# A minibinder at the Pro-Phe loop of a nucleotidyltransferase domain

A proline, followed by a phenylalanine, forms a small hydrophobic patch in a loop surrounded by charged side chains. This site belongs to the target, a polymerase beta nucleotidyltransferase domain-containing protein from Pseudomonadota.

Target sequence: MQRIDPRDREEIVRILAPLAQRHQAIVYLFGSRARGDARRTSDIDLAVRAAMPIPADTLAEAKQALEDSRVPFRVDLVDYETAASELRQAIDAEGVAWIG

Starting minibinder, 94 residues: SRERLRRIAERMREQFREVLRAVRDFFRDVLENQPGLPEGEISRRAREIYNDGAREIIRRFGDEPPDVVERVRREQERIFNAQLRNFLEFKRRQ

In silico complex, binder last:
Amino acid sequence: MQRIDPRDREEIVRILAPLAQRHQAIVYLFGSRARGDARRTSDIDLAVRAAMPIPADTLAEAKQALEDSRVPFRVDLVDYETAASELRQAIDAEGVAWIG
Amino acid sequence: SRERLRRIAERMREQFREVLRAVRDFFRDVLENQPGLPEGEISRRAREIYNDGAREIIRRFGDEPPDVVERVRREQERIFNAQLRNFLEFKRRQ
């Protein structure tokens, strides 16, 4: 059983691919949807990782595009390089690359 | 003035983001707390949330150029309808 509708993943990838290409970034799915928890989850947790933190305005534009999308769930997007250590550990342990 | 019209549209879109967040919050509530809610009721309640928010936004922008307001209104309604459709299809597969 799929944890994320392929059409929602395609929409997210379409929105984030330009940012990933421009910054040579990897985009990871993490959190409960990456772990495969049997529980229904409402949020889609994404992390972007590049050699340098993504510029704040670029990240804000990506978040706005995700909010304007047809994805019916909240999508949380964090920058790996500025994330707290607990969050980095979760991404390291369970992240699944969607782009890059 | 094309730049002014773009700013008006973007201000409207910013307010619609709050409405779409409320719709998504309702979808989360359905999955977490009301898994047996019938599709007709899900649709009715999601449309109520969207329509109440959209009507308030349209009223706030009542002094702005009608063609800009109508363009954003249609754009946002298409997004909402797609979100509802995608949510119902996702739920059916659960």

All structures and binding outcomes described here are computed rather than measured. Each trial edits the best design so far, called the template.

The binder approaches with helices 1 and 3. They meet the target's loop from Ser69 to Arg74, which includes Pro72 and Phe73, and the preceding helix, which carries Gln64, Glu67 and Asp68.

## The loop and its flanks

Trial 1 alters the binder by Gln83Tyr, and its predicted grip is greatly loosened. In helix 3, Gln83 hydrogen-bonds to the backbone of target Ser69 and rests against Arg70 and Pro72. The tyrosine variant cannot be placed reliably, perhaps because a bulky ring cannot reproduce the amide's fit. The starting design remains the template.

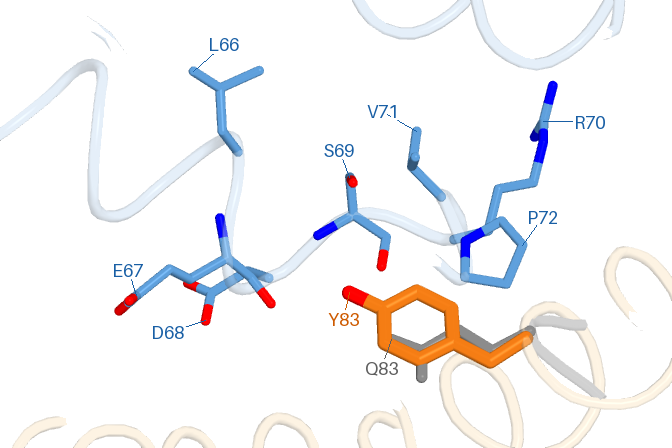
Gln83Tyr is overlaid on the template's pose beside target Leu66 to Pro72, with the old side chain gray, the new one orange and target residues blue. These views use one predicted model apiece and draw its polar contacts as dashes; the text follows the consensus of the predictions, so the two can differ.

In trial 2, Phe27Met sends predicted binding sharply down. Phe27, in helix 1, lies against target Pro72, and with methionine no dependable complex emerges. Aromatic faces pair well with proline rings, an interaction that a flexible chain may fail to replace.

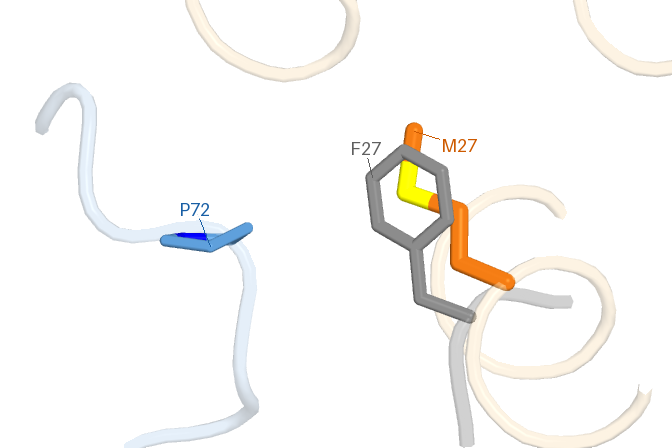
Phe27Met is shown beside target Pro72.

The sequence containing Arg28Glu, in trial 3, is predicted to bind more loosely. In helix 1, Arg28 touches target Ser42 and forms a salt bridge with Asp43, but sits near the positive Arg74. Glutamate reverses the arrangement, pairing with Arg74 while facing the negative Asp43, and binder Ile79 loses its contact with target Asp68. The new pairing apparently does not repay these costs.

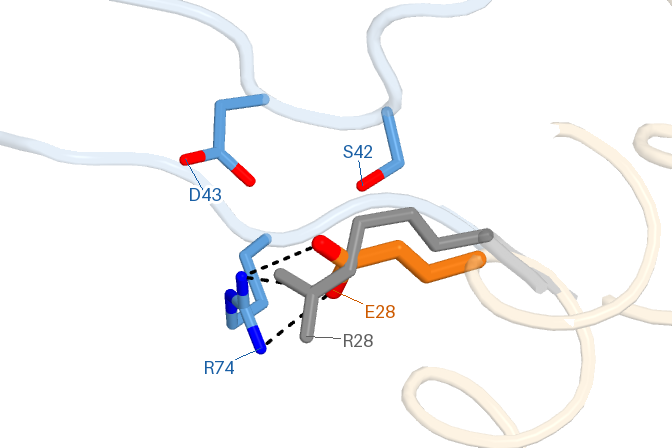
Arg28Glu is shown with target Ser42, Asp43 and Arg74.

Trial 4 assesses Leu31Val, and the modelled binder performs like the template. The shorter helix 1 side chain only grazes target Phe73, where leucine makes proper contact, while binder Asn86 gains a hydrogen bond to the backbone of target Arg70. Loss and gain may cancel, and the edit is not kept.

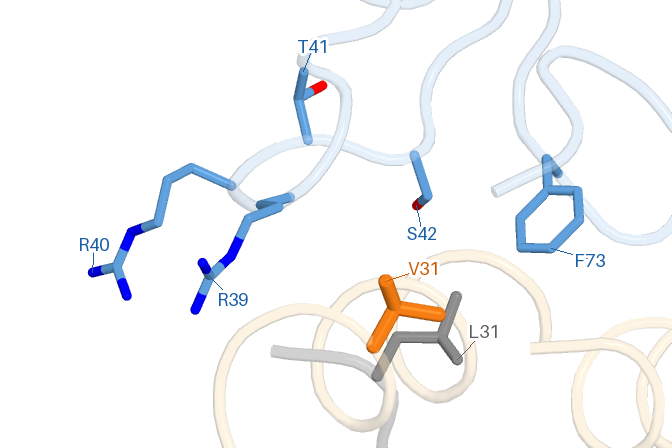
Leu31Val is shown with target Arg39 to Ser42 and Phe73.

Trial 5 introduces Phe90Leu, giving a binder expected to be far looser than the template. Both side chains reach from helix 3 to target Phe73, and the leucine's backbone adds a hydrogen bond to target Arg40. These contacts do not explain the drop, although pairing between aromatic rings may matter.

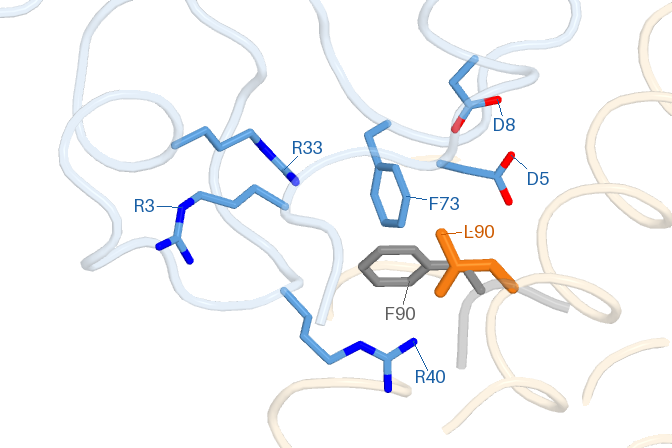
Phe90Leu is shown among target residues including Asp5, Arg40 and Phe73.

With Arg24Leu and Arg28Gln, in trial 6, predicted binding comes out much weaker. From helix 1, Arg24 hydrogen-bonds to the target backbone at Glu67, Ser69, Val71 and Phe73, and lies along Pro72, Phe73 and Arg74. A leucine side chain cannot make those bonds, nor can glutamine keep Arg28's salt bridge. The variant has no convincing placement, and the two effects cannot be separated here.

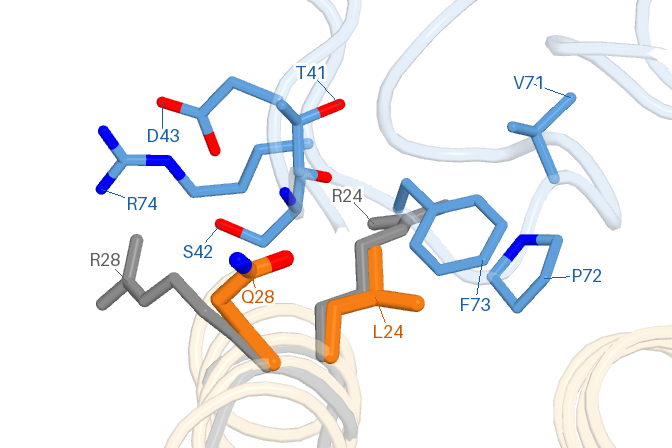
Arg24Leu and Arg28Gln are overlaid on the template's pose near target Thr41 to Asp43 and Val71 to Arg74.

Trial 7 alters the binder by Phe27Ile, greatly loosening its computed hold. The ring that meets target Pro72 is gone, and the binding arrangement is again uncertain. Since methionine and isoleucine both fare badly, hydrophobicity alone seems insufficient here.

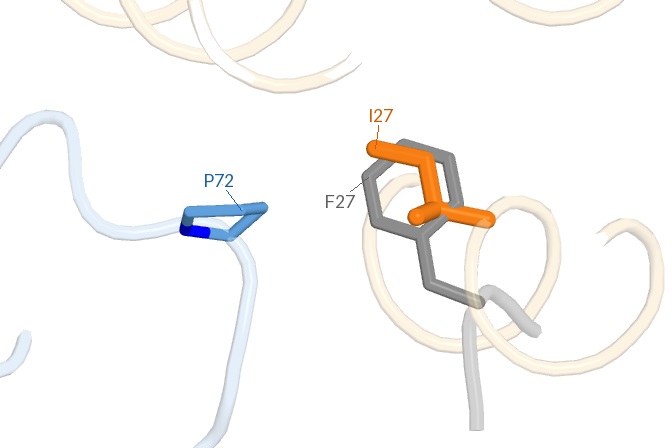
Phe27Ile is shown beside target Pro72.

In trial 8, predicted binding goes up with Arg24Lys. Lysine still lies along target Pro72, Phe73 and Arg74 but lacks arginine's backbone hydrogen bonds, while binder Asn86 gains one to the backbone of target Arg70. The contacts alone do not explain the improvement, though a slimmer cation may settle more easily against the loop. This variant becomes the template.

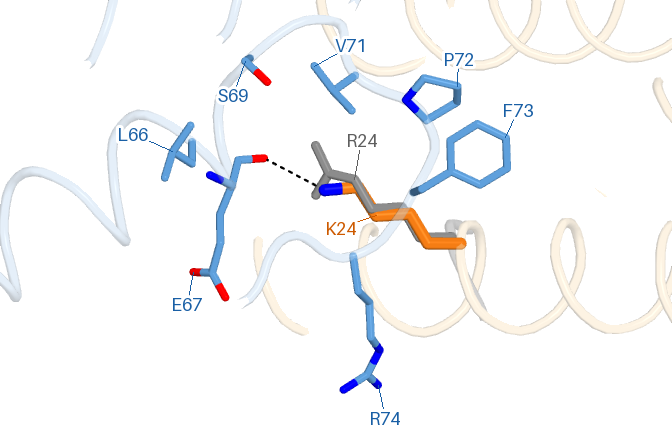
Arg24Lys is shown with target Leu66, Glu67, Ser69 and Val71 to Arg74.

## Charged side chains around the loop

The sequence containing Glu10Ser and Asn86Glu, in trial 9, is predicted to bind more loosely. In helix 1, position 10 gives up a glancing contact with target Gln64. In helix 3, Glu86 trades the hydrogen bond to target Arg70's backbone for salt bridges with Arg7 and Arg70, but lies near the negative Asp8. Binder Arg17, Arg28 and Gln94 also gain polar contacts. Repulsion and the lost bond may outweigh these gains, but neither edit is tested alone.

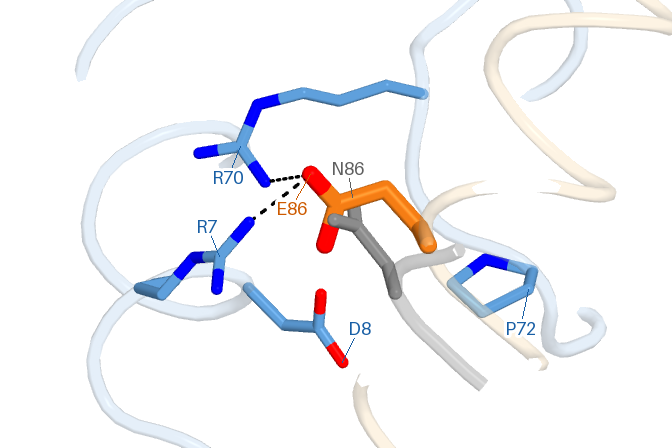
Asn86Glu is shown with target Arg7, Asp8, Arg70 and Pro72.

Trial 10 assesses Arg21His, and the modelled binder falls far short of the template. This helix 1 position keeps its contact with target Arg74 but loses its salt bridge to Glu67, presumably because histidine is shorter and mostly neutral. Binder Lys24 takes up a bridge to Glu67 and a hydrogen bond to target Phe73's backbone, evidently without compensating.

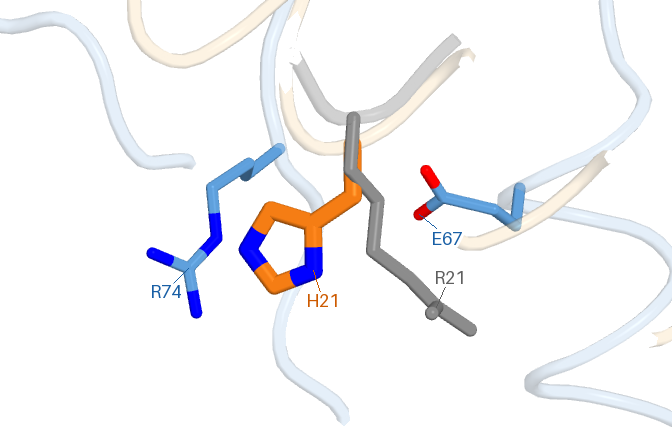
Arg21His is shown with target Glu67 and Arg74.

Trial 11 introduces Lys24Leu, and the binder is expected to be far looser. Lysine lies along target Pro72 to Arg74, whereas the leucine variant finds no reliable position. Taken with the arginine result, this suggests that the loop favors a long, positive side chain near its backbone carbonyls.

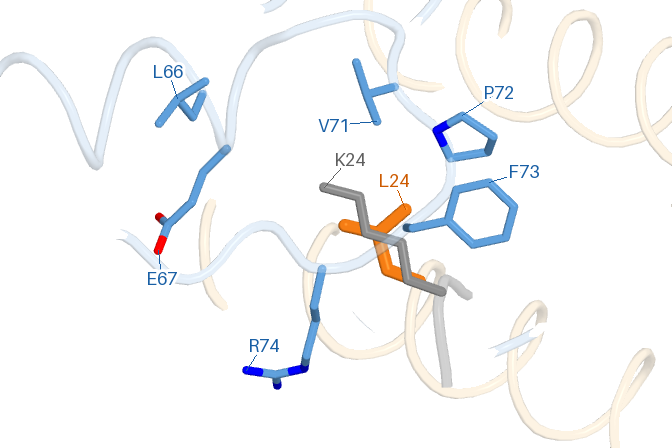
Lys24Leu is shown with target Leu66, Glu67 and Val71 to Arg74.

With Arg28Tyr, in trial 12, predicted binding comes out about equal to the template's. The salt bridge to target Asp43 gives way to contacts with Thr41, Phe73 and Arg74, including a hydrogen bond to Arg74's backbone. Binder Lys24 gains bonds to the loop backbone, while it and Arg21 stop resting on target Arg74. The exchange appears even, and Arg28 stays.

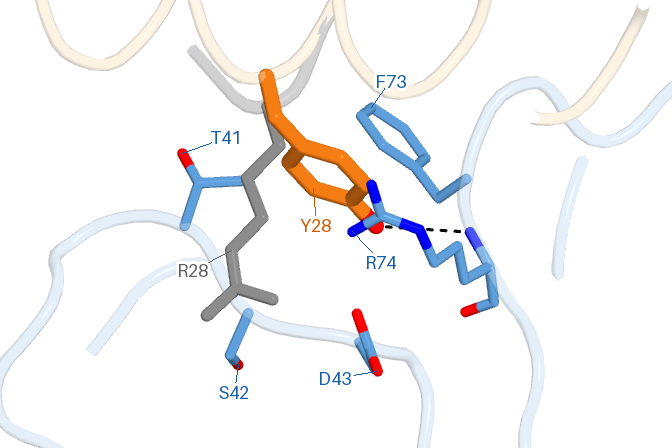
Arg28Tyr is shown with target Thr41 to Asp43, Phe73 and Arg74.

## The hydrophobic face of helix 3

Trial 13 alters the binder by Asn86Glu and Phe87Val, and its predicted grip is greatly loosened. Glu86 makes the same contacts as in trial 9. Phe87 spans target Pro72 and Phe73, whereas valine reaches only the proline, and binder Glu32 newly touches target Arg39. The steeper fall than in trial 9 points toward the missing ring, without isolating it.

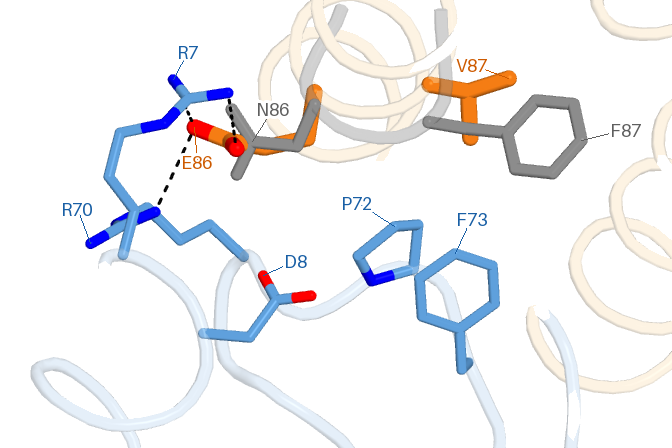
Asn86Glu and Phe87Val are shown with target Arg7, Asp8, Arg70, Pro72 and Phe73.

In trial 14, computed binding drops steeply with Ile79Gln. Ile79 leans against target Asp68, and the glutamine variant yields no trustworthy complex. That contact hardly explains so large an effect, though isoleucine might also support the binder's own helical packing.

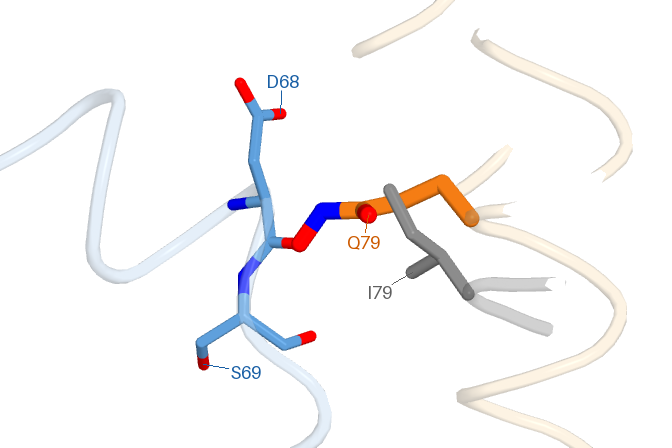
Ile79Gln is shown with target Asp68 and Ser69.

The sequence containing Asp25Thr and Phe87Lys, in trial 15, is predicted to bind far more loosely. One edit removes the helix 1 charge that pairs with target Arg74, and the other puts a charge where a ring covers target Pro72 and Phe73. Either could account for the lack of a well-defined complex.

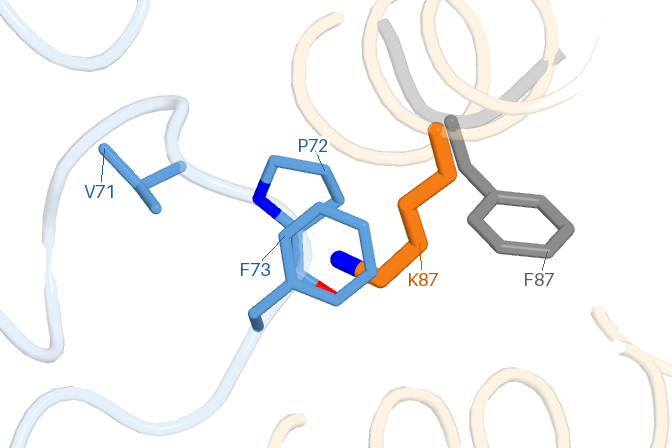
Phe87Lys is overlaid on the template's pose beside target Val71, Pro72 and Phe73.

## Across the site, from the target's helix to its N-terminal segment

Trial 16 assesses Glu3Ala with Arg17Asn, and the modelled binder outperforms the template. Both sit in helix 1, where position 3 makes no lasting target contact before or after. Asn17 gives up arginine's salt bridge to target Asp68, stays against Glu67 and gains a hydrogen bond to Gln64. A compact amide may suit this edge, and alanine may favor the binder's helix, so the credit belongs to the pair. Both edits enter the template.

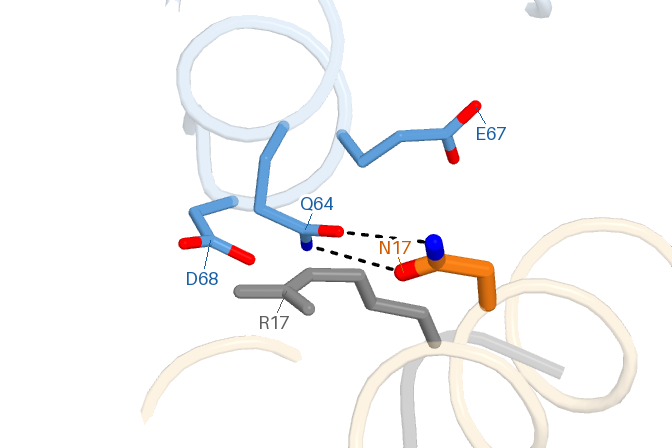
Arg17Asn is shown with target Gln64, Glu67 and Asp68.

Trial 17 introduces Phe87Met, giving a binder expected to be far looser. Like valine, methionine touches target Pro72 but misses Phe73. Binder Asn86 also loses its contacts with target Asp8 and Pro72, and new loop contacts from Lys24 and Phe27 do not make up the difference. This single edit supports a need for the broad ring at position 87.

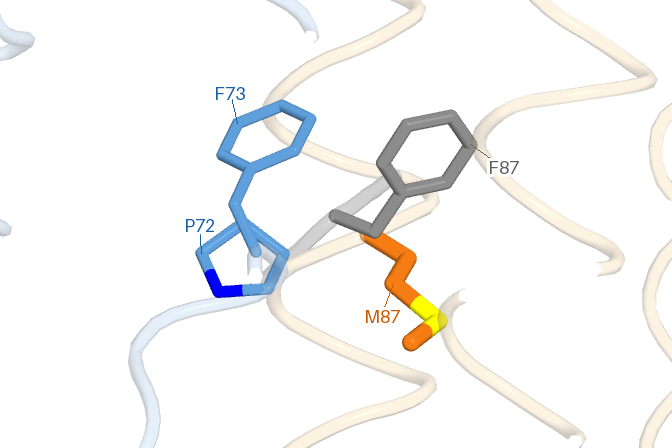
Phe87Met is shown with target Pro72 and Phe73.

With Ala82Lys and Arg93Asp, in trial 18, predicted binding comes out much weaker. In helix 3, Ala82 just brushes target Arg70, while Arg93 pairs with target Asp5 and lies against Arg7. The variant cannot be positioned with confidence. Either edit could bring like charges together, lysine with Arg70 or aspartate with Asp5.

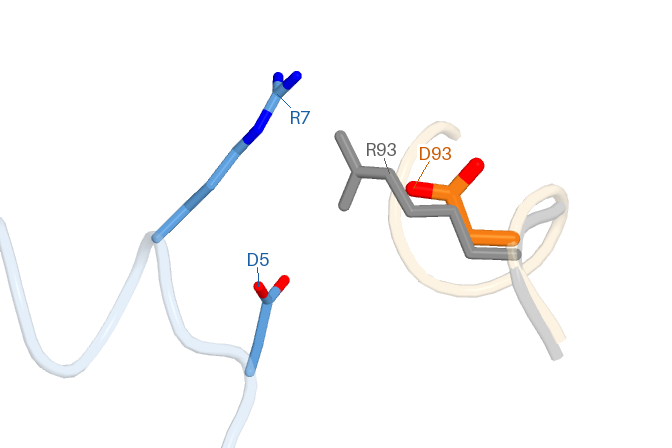
Arg93Asp is overlaid on the template's pose beside target Asp5 and Arg7.

## The whole interface

The best design is that of trial 16, carrying Glu3Ala, Arg17Asn and Arg24Lys. It is predicted to bind far better than the starting design, with a confidently modelled interface.

Final sequence: SRARLRRIAERMREQFNEVLRAVKDFFRDVLENQPGLPEGEISRRAREIYNDGAREIIRRFGDEPPDVVERVRREQERIFNAQLRNFLEFKRRQ

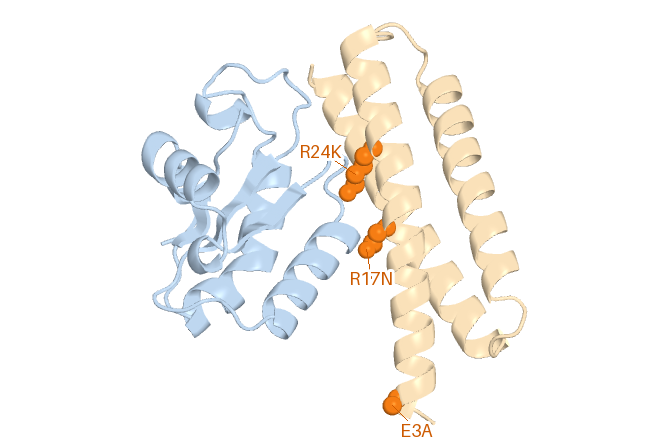
The final complex is shown with the target pale blue, the binder pale orange and side chains that differ from the start as orange spheres.

The predictions favor aromatic cover for target Pro72 and Phe73, supplied by binder Phe27, Phe87 and Phe90. At each position, even the hydrophobic replacements tried are costly. Along the same loop, they favor a long cation at binder position 24, with lysine ahead of arginine and leucine far behind. Binder Gln83 and Asn86 offer amides to the target's backbone, although the evidence for Asn86 comes only from paired edits.

Against the target's helix, the predictions favor binder Arg21 paired with Glu67, a hydrophobic Ile79 and, tested only alongside Ala3, a compact Asn17. The salt bridges from binder Asp25 to target Arg74 and from binder Arg93 to target Asp5 seem worth keeping, though neither is tested alone. There is some latitude at binder position 31, which accepts valine, and at 28, which accepts tyrosine but fares worse with glutamate.

The predictions count against removing the aromatic rings, replacing the amide at position 83 with a bulky ring, and placing acids beside the target's aspartates. Added contacts alone are a poor guide, since several variants gain salt bridges or hydrogen bonds and are still predicted to bind more weakly.